A glutamine flanked by methionines sits near the start of a short helix on our target, a uroporphyrinogen decarboxylase (URO-D) domain-containing protein from Eubacteriales. It offers a binder hydrogen bonds from both backbone and side chain, right beside a greasy patch.

The target sequence: MNSYERVERVLNGDIPDRVPTFELMIDPKVIRGIVGSGNYMDLCDELDIDIAMSQTPSKMYREELVDEQKKIIRNEWGILRQYNDEIVPHPLHGPIETLEDAMAYQAPDPLEDFRFDYLRELVRRFKGKRFIGFHLHDGFNYSYYLTSMQDMMMDLIEEPELVHRLVDISIEHNMKLAEKALDIGADFILSGDDYGSKTSLLVSKEHFDEFFLPGLNKICQMVQDRGAYMLKHCCGNINPLIGDLAGFGIRGLHPLDEKSGINQIEVKSKYPSLTIMGGVDCDAPLTDYTEEQMEEYVKGVLQTHAPGGRYICATSNSVHSSAKPENFAAMQRAVHKYGRYLPNGELDWA

The starting design, an 84-residue minibinder: EEKRKRVTPEDLQEILSQFKYEELSPEVKNVLRDYGVDGDPNDFDFSSKSPYDLDMLVAHLLRAAIESGQPKLASLIIEALYSQ

The predicted pose of the binder on its target:
């Protein structure tokens, strides 16, 4: 069974030969620590990672330097962002203040070839062998990236028409990205918008229902109508939304982090259509453990979450620059060694 | 016709200085902790927060103040959003 077949079986509720592996993003330092080329696709082959995903590309040559000392740029959306020690710059605020601004706003062209160059490389190398994804957004993040979170909090109450327009701008753009990614050969679309803090949703359930969930569902329905898979990464305590996400036909949720008050076992039991993606803490095990401690830790994770299938092993976020490359490699080896299934869905060693 | 501004670290410090810690609701205290402000916020230097983290903190303090029935805190945050 190759990686493509393995992932497809799991997403359809069937028992594969072993637990598949996935990562939202892997820091280049970790990649270089394992493969001399520093190439993500070479890492996938070296560690036999089952899911390979193209990120939403941002081109530095379209960034305008606004403040060199503070490292502030304006991107192709007109959004101000600030670089720090991390690769992804923080959004500060965007160019839209009023409904009039939003009605006149022109989003970047979603269909430019550079946005899909890396996906084409993944398809050329892995189509039919590994499960290939395209990472994008839905309507939530860009509703406040194009403004600010403070502005969005007020606009939800005072300017609901503005919020609807901001969501539409993002959904229209990402729908076109998704359609083209699927035409090129992606097996799945993943939305990475974050809806929660550690303790609660970032806005009310009622606001999600009115403003943010309908557009996400439109993307989900288009993806499924194409015979492809929709997956969702979403940090935070999203317990009130899990039923809606499952009802949209999303097949996998990442990370469902227990540190955010989510019980993965209960979610898996309550929502038989969902595959659980996560289980490995992205912090201490990767930074502090020995390889032997990592192996024993991953055995415990698999024993808890893998029985019965519908599980993909992943870290609870991204693999950060502080992670030890040898611990990430040890994690992958432990999944391959201890994640093997019997036909009945039990692990072959437990 | 007034435009909104971003609440600054100084604005937030001034707003929160008007409350004793024990007067803050559990919901407001939870938001403060989520953003790394442990204990009495008058002992915290909000200029240490990145502009992104401050934006998120202020927005969620406003929501928590509204939802937990702390109208004075909510009003002060709203006033700061519209002050020049």
């Amino acid at each position: 069974m190759n990686s493509y077949e393995r992932v497809e079986r799991v997403l359809n509720g069937d028992i594969p030969d072993r637990v598949p592996t996935f990562e939202l993003m892997i820091d280049p330092k970790v990649i270089r620590g394992i493969v001399g080329s520093g190439n993500y696709m070479d890492l996938c082959d070296e560690l036999d990672i089952d899911i390979a995903m193209s990120q939403t590309p941002s081109k530095m040559y379209r960034e305008e330097l606004v403040d060199e000392q503070k490292k502030i740029i304006r991107n192709e959306w007109g959004i101000l962002r600030q670089y720090n020690d991390e690769i992804v710059p923080h959004p500060l605020h965007g160019p839209i203040e009023t409904l009039e601004d939003a009605m006149a706003y022109q989003a970047p062209d979603p269909l430019e070839d550079f946005r899909f160059d890396y996906l084409r490389e993944l398809v050329r190398r892995f189509k039919g062998k590994r499960f290939i994804g395209f990472h994008l957004h839905d309507g939530f993040n860009y509703s406040y990236y194009l403004t600010s979170m403070q502005d969005m909090m007020m606009d939800l109450i005072e300017e609901p028409e503005l919020v609807h327009r901001l969501v539409d701008i993002s959904i229209e753009h990402n729908m076109k990205l998704a359609e083209k990614a699927l035409d090129i050969g992606a097996d799945f679309i993943l939305s990475g918008d974050d809806y929660g803090s550690k303790t609660s949703l970032l806005v009310s359930k009622e606001h999600f229902d009115e403003f943010f969930l309908p557009g996400l569902n439109k993307i989900c329905q288009m993806v499924q109508d194409r015979g492809a898979y929709m997956l969702k990464h979403c940090c935070g305590n999203i317990n009130p939304l899990i039923g809606d996400l499952a009802g949209f036909g999303i097949r996998g949720l990442h990370p469902l982090d227990e540190k955010s008050g989510i019980n993965q076992i209960e979610v898996k039991s309550k929502y038989p259509s969902l595959t659980i993606m996560g289980g490995v803490d992205c912090d201490a095990p990767l930074t502090d453990y020995t390889e032997e401690q990592m192996e024993e830790y991953v055995k415990g994770v698999l024993q808890t979450h893998a029985p019965g299938g519908r599980y993909i092993c992943a870290t609870s976020n991204s693999v950060h620059s502080s992670a030890k490359p040898e611990n990430f490699a040890a994690m992958q080896r432990a999944v391959h060694k201890y994640g093997r299934y019997l036909p009945n869905g039990e692990l072959d060693w437990a | 016709e007034e435009k909104r501004k971003r609440v600054t670290p100084e604005d937030l410090q001034e707003i929160l200085s008007q409350f004793k810690y024990e007067e803050l609701s559990p919901e407001v205290k939870n938001v403060l902790r989520d953003y790394g402000v442990d204990g009495d916020p008058n002992d915290f230097d909000f200029s240490s927060k990145s502009p992104y983290d401050l934006d998120m903190l202020v927005a969620h303090l406003l929501r928590a103040a509204i939802e937990s029935g702390q109208p004075k805190l909510a009003s002060l945050i709203i006033e700061a959003l519209y002050s020049q």

Every structure and binding effect here comes from computer prediction, so treat each as a plausible guess that has not been measured. Each round mutates the best binder so far, which we call the template.

The binder's Asp55, in helix 3, hydrogen bonds to the backbone of target Met149 and to that glutamine, Gln150, while its Tyr82 bonds to target Glu158. Would aspartate 55 to asparagine plus tyrosine 82 to phenylalanine be worth keeping? No, predicted binding declines sharply, and the variant cannot be reliably placed on the target. Losing the charge or the hydroxyl could be responsible, and this round cannot separate them.

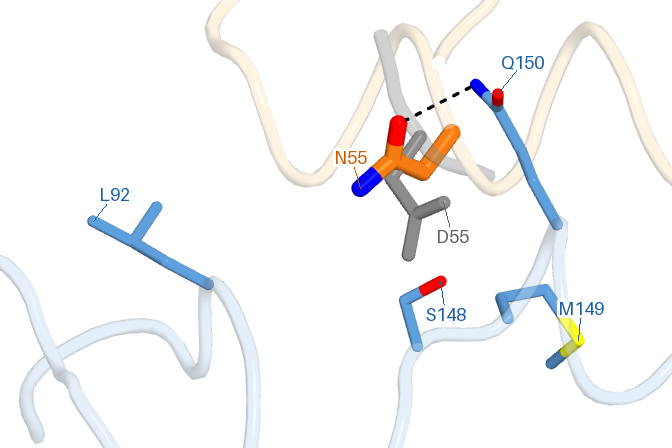
Aspartate 55 to asparagine near target Ser148, Met149 and Gln150, with the old side chain gray, the new one orange and target residues blue. In every panel, a dashed line is a polar contact in that particular model; the description keeps to bonds found in a majority of the models.

What happens to affinity when the same hydrogen-bonding residue grows longer, with aspartate 55 to glutamate? Predicted affinity falls. Glu55 bonds to target Ser148 and the Met149 backbone but gives up the bonds to Gln150. The charge is unchanged, so the extra length probably fits poorly.

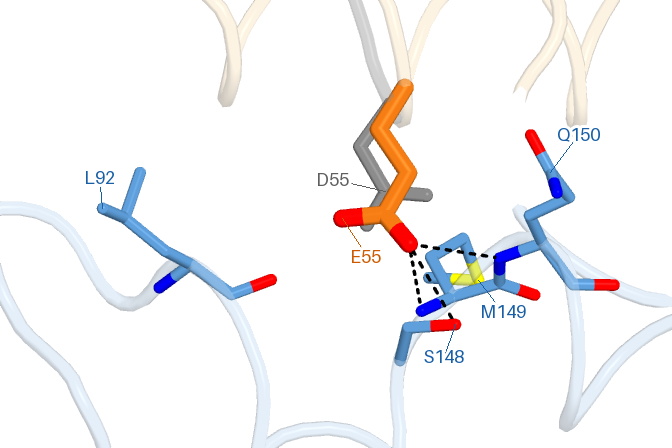
Aspartate 55 to glutamate, with target Leu92, Ser148, Met149 and Gln150.

Arg6, in the binder's opening loop, rests against target His93 and forms a salt bridge with Asp151. Suppose we change arginine 6 to lysine: what happens to binding? It is predicted to increase, and Lys6 joins the template. The lysine trades those contacts for a hydrogen bond to the target's Leu92 backbone and packing against Gln150. Its slimmer tip may suit this space better.

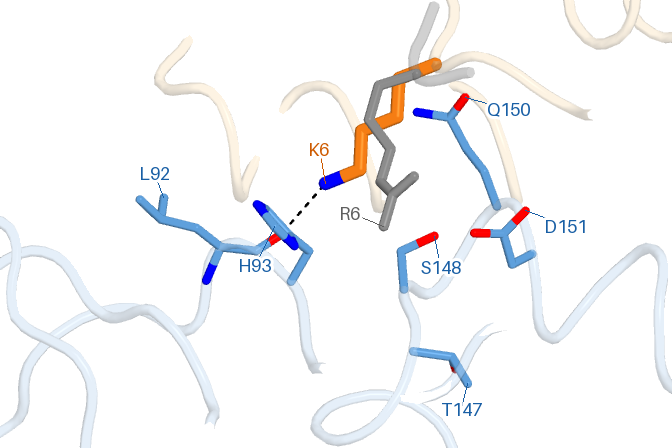
Arginine 6 to lysine among target Leu92, His93, Gln150 and Asp151.

Binder Asp11, in helix 1, makes no lasting target contact, while Ala59, in helix 3, nestles against target Met149, Gln150 and Met153. How does a variant with aspartate 11 to glutamate and alanine 59 to glycine compare with the template? It is predicted to bind more tightly, and both mutations carry forward. Glu11 stays off the interface, Gly59 only grazes the old neighbors, and binder Asp55 gains contact with target Ser148. Removing a methyl may let the helix settle, though neither mutation can take the credit alone.

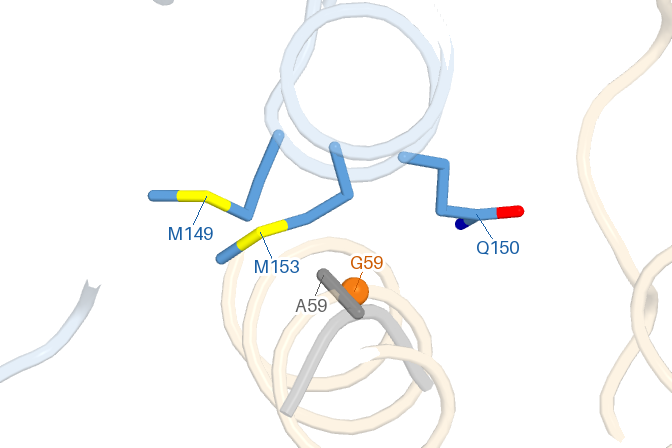
Alanine 59 to glycine opposite target Met149, Gln150 and Met153.

Pro71, in binder helix 4, has no stable contact with the target. Would proline 71 to valine be worth adopting? Not especially: modelled binding barely changes, so proline stays. Valine makes no stable contact either, which likely explains the indifference.

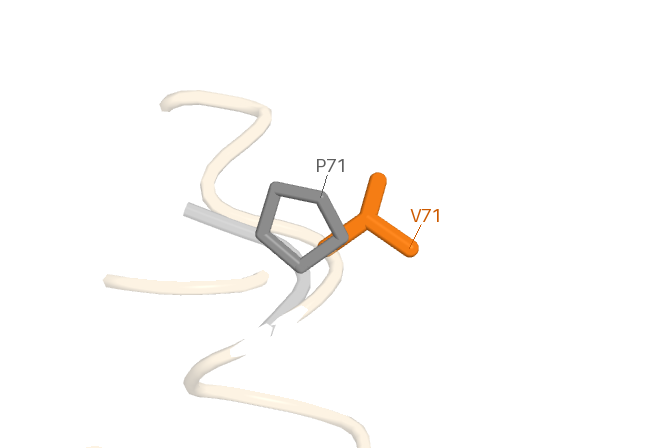
Proline 71 to valine, with no target residue near enough to draw.

Tyr52, in binder helix 3, lies against target His90 and Pro91. What does tyrosine 52 to phenylalanine do to affinity? Computed affinity holds steady, and the template keeps tyrosine. Phenylalanine touches the same residues, suggesting that the ring does the work and the hydroxyl adds little.

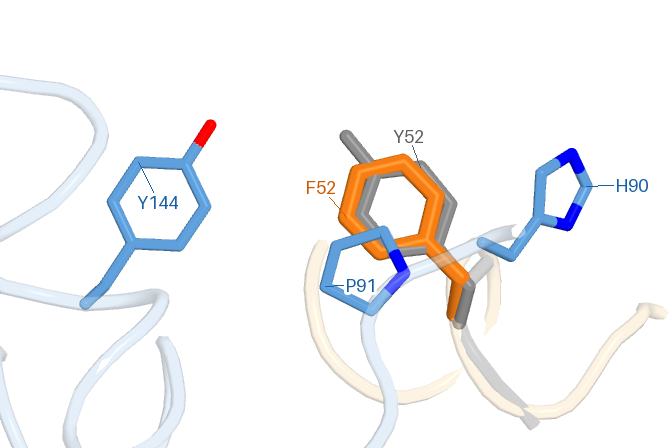
Tyrosine 52 to phenylalanine beside target His90, Pro91 and Tyr144.

Asp34, in binder helix 2, lies along the target loop around Lys198 and hydrogen bonds to Ser197 and Thr199. Binder Glu67, in helix 3, just brushes target Ser204. If we introduce aspartate 34 to leucine and glutamate 67 to lysine, what happens? Predicted binding drops steeply, and no trustworthy bound arrangement emerges. Leucine's inability to bond with the loop's hydroxyls is a plausible cause, but the charge reversal at position 67 may contribute.

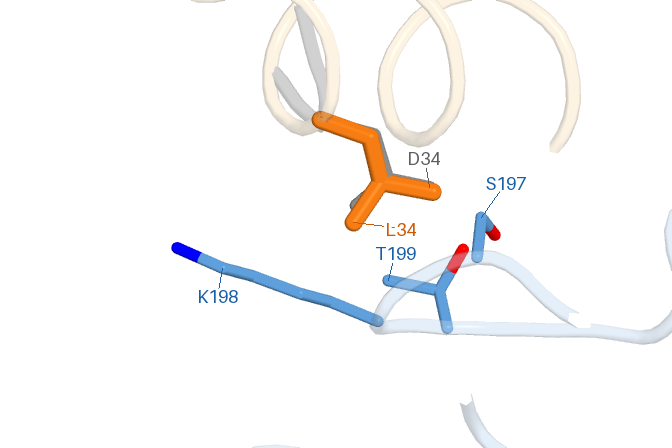
Aspartate 34 to leucine, laid onto the template's pose, with target Ser197, Lys198 and Thr199.

Ile78, in binder helix 4, presses against target Met154. How does the isoleucine 78 to tyrosine variant compare with the template? It is expected to bind more weakly. Tyrosine still touches that methionine, so the contacts do not explain the loss, although the larger, more polar ring may fit awkwardly.

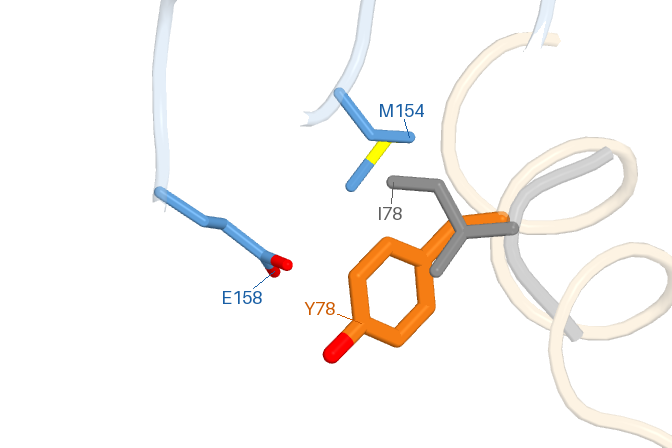
Isoleucine 78 to tyrosine near target Met154 and Glu158.

Val58, in binder helix 3, leans on target Gln150. Is valine 58 to isoleucine worth keeping? Not particularly, since predicted binding hardly moves, and valine remains. Isoleucine makes the same contact, and its extra carbon apparently finds nothing useful to do.

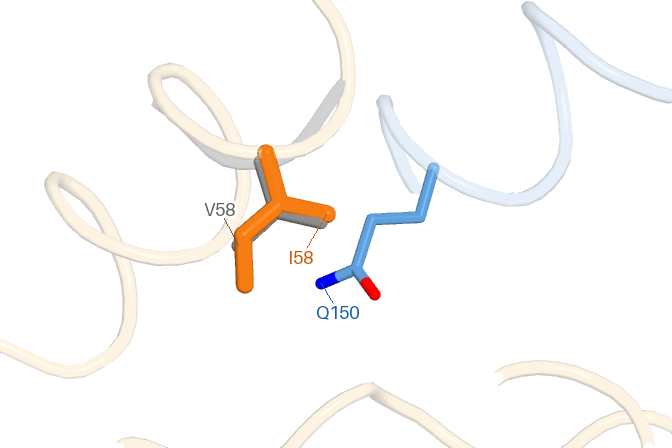
Valine 58 to isoleucine next to target Gln150.

Ala64, further along the same helix, has no consistent contact with the target. What happens to affinity with alanine 64 to methionine? Predicted affinity rises, and Met64 enters the template. The methionine itself only skims target Ser200. Elsewhere, binder Asp34 and His60 gain hydrogen bonds to the backbones of target Thr199 and Leu201, respectively, and binder Met56 regains contact with target Leu202, though binder Arg63 leaves target Met153. The benefit may therefore be indirect, through better seating against this loop.

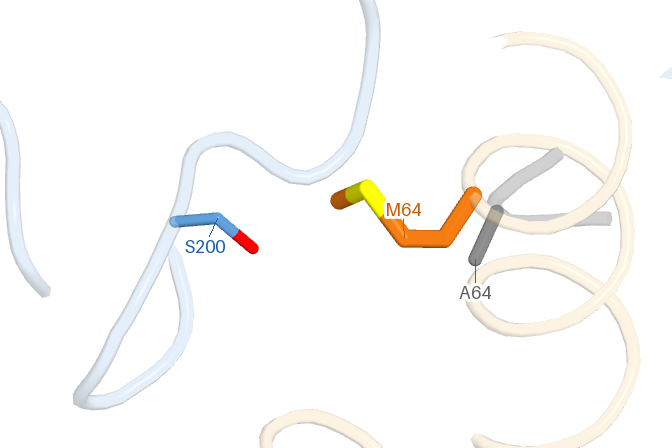
Alanine 64 to methionine alongside target Ser200.

The binder's Lys6 now bonds to the target's Leu92 backbone and touches His93 and Gln150. Suppose we change lysine 6 to leucine: where does binding go? It stays put in the prediction, so lysine is retained. Leucine keeps only the contact with target Gln150, which binder Val7 now also rests against. That packing may offset the lost hydrogen bond, and a positive charge seems unnecessary here.

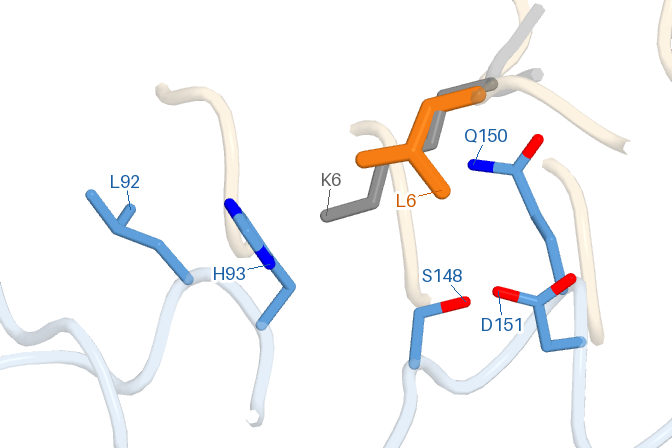
Lysine 6 to leucine among target Leu92, His93, Gln150 and Asp151.

In the current template, Asp55 touches target Ser148 and still hydrogen bonds to Met149 and Gln150. How does aspartate 55 to glutamate compare in this setting? The variant is again predicted to bind more weakly. Glu55 bonds to target Ser148 and keeps the backbone bonds, but misses the bond to the Gln150 side chain. Binder Lys6 and Leu62 also lose packing, which suggests that the longer side chain nudges the interface out of position.

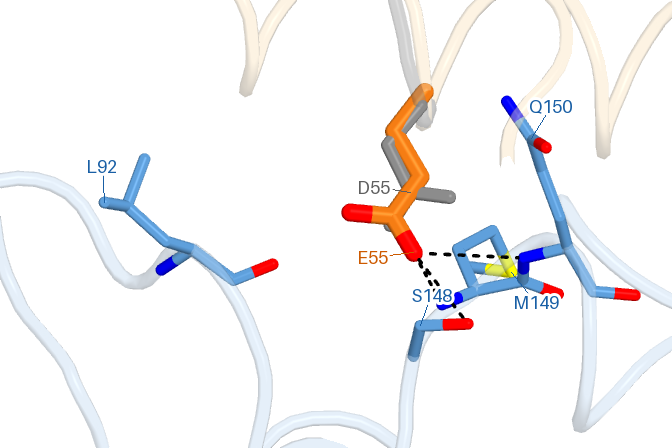
Aspartate 55 to glutamate beside target Ser148, Met149 and Gln150.

Binder Asp34 now bonds to the backbone of target Thr199 as well as the Ser197 and Thr199 hydroxyls. Would aspartate 34 to tyrosine be worth adopting? No, computed binding declines greatly. Tyrosine lies against target Ser197 and Lys198 but makes none of those bonds. A bulky ring seems a poor substitute for a compact hydrogen bond acceptor.

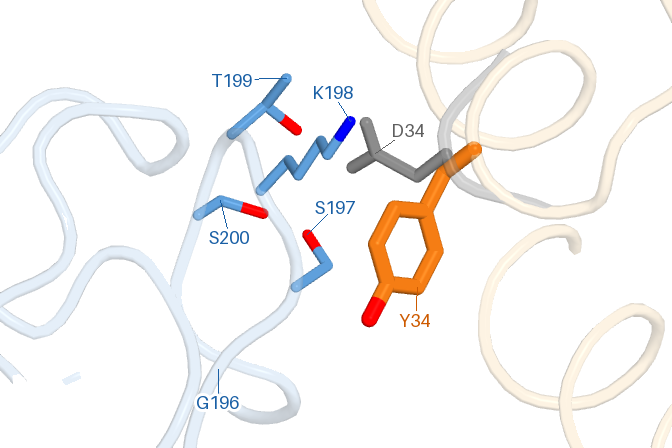
Aspartate 34 to tyrosine at the target loop from Gly196 to Ser200.

Arg63, in binder helix 3, bonds to the backbone of target Leu201 and touches Val203. What happens to affinity with arginine 63 to phenylalanine? Modelled affinity is about level, and arginine stays. The ring loses the hydrogen bond but spreads across target Met153, Leu202, Val203 and Ser204, apparently an even trade of polar for nonpolar contact.

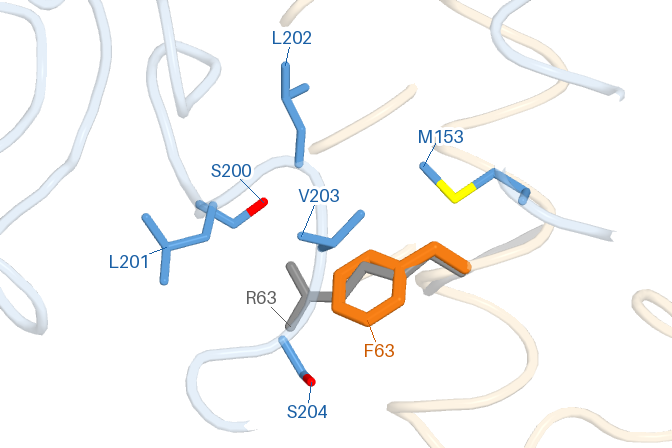
Arginine 63 to phenylalanine with target Met153 and Ser200 through Ser204.

Binder Asp34 holds its hydrogen bonds to target Ser197 and Thr199, while Leu54, in binder helix 3, scarcely reaches target Gln150. If we combine aspartate 34 to leucine with leucine 54 to arginine, what happens to binding? It is predicted to decrease sharply. Leu34 retains only contact with target Lys198, and Arg54 remains at the margin. The mutations are not separated here, but every variant lacking Asp34 fares far worse, which points to its hydrogen bonds.

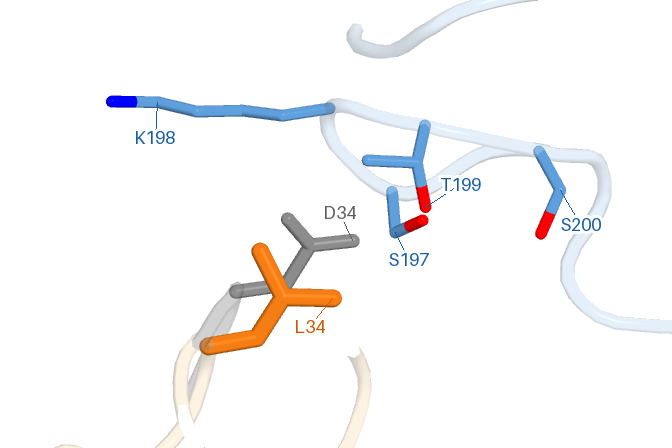
Aspartate 34 to leucine beside target Ser197, Lys198, Thr199 and Ser200.

The best design overall carries arginine 6 to lysine, aspartate 11 to glutamate, alanine 59 to glycine and alanine 64 to methionine. It is predicted to bind far better than the start, with a confidently modelled interface.

Its sequence: EEKRKKVTPEELQEILSQFKYEELSPEVKNVLRDYGVDGDPNDFDFSSKSPYDLDMLVGHLLRMAIESGQPKLASLIIEALYSQ

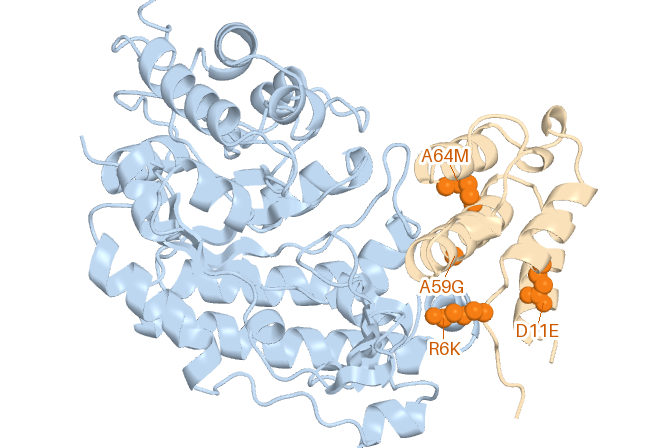
The final complex, with the target pale blue, the binder pale orange and side chains that differ from the start as orange spheres.

So what does this target want? The predictions favor short, acidic anchors on the binder: Asp34 for the target's Ser197 and Thr199, and Asp55 for the start of the target helix at Met149 and Gln150. Nonpolar packing surrounds them, with binder Met56 on target Tyr144, Met149 and Leu202, and binder Leu62, Ile78 and Leu81 around target Met154. Binder Arg4 pairs with target Asp151, Asp155 and Glu158, and binder His60 bonds to target Ser200 and Leu201, though of these supporting residues only Ile78 is varied here.

The predictions also favor methionine at binder position 64 and glycine at 59, the latter tested only alongside Glu11. There is latitude elsewhere: lysine or leucine at 6, tyrosine or phenylalanine at 52, valine or isoleucine at 58, and arginine or phenylalanine at 63. They argue against lengthening Asp55, putting tyrosine at 78 and, most strongly, replacing Asp34 with a greasy or bulky side chain.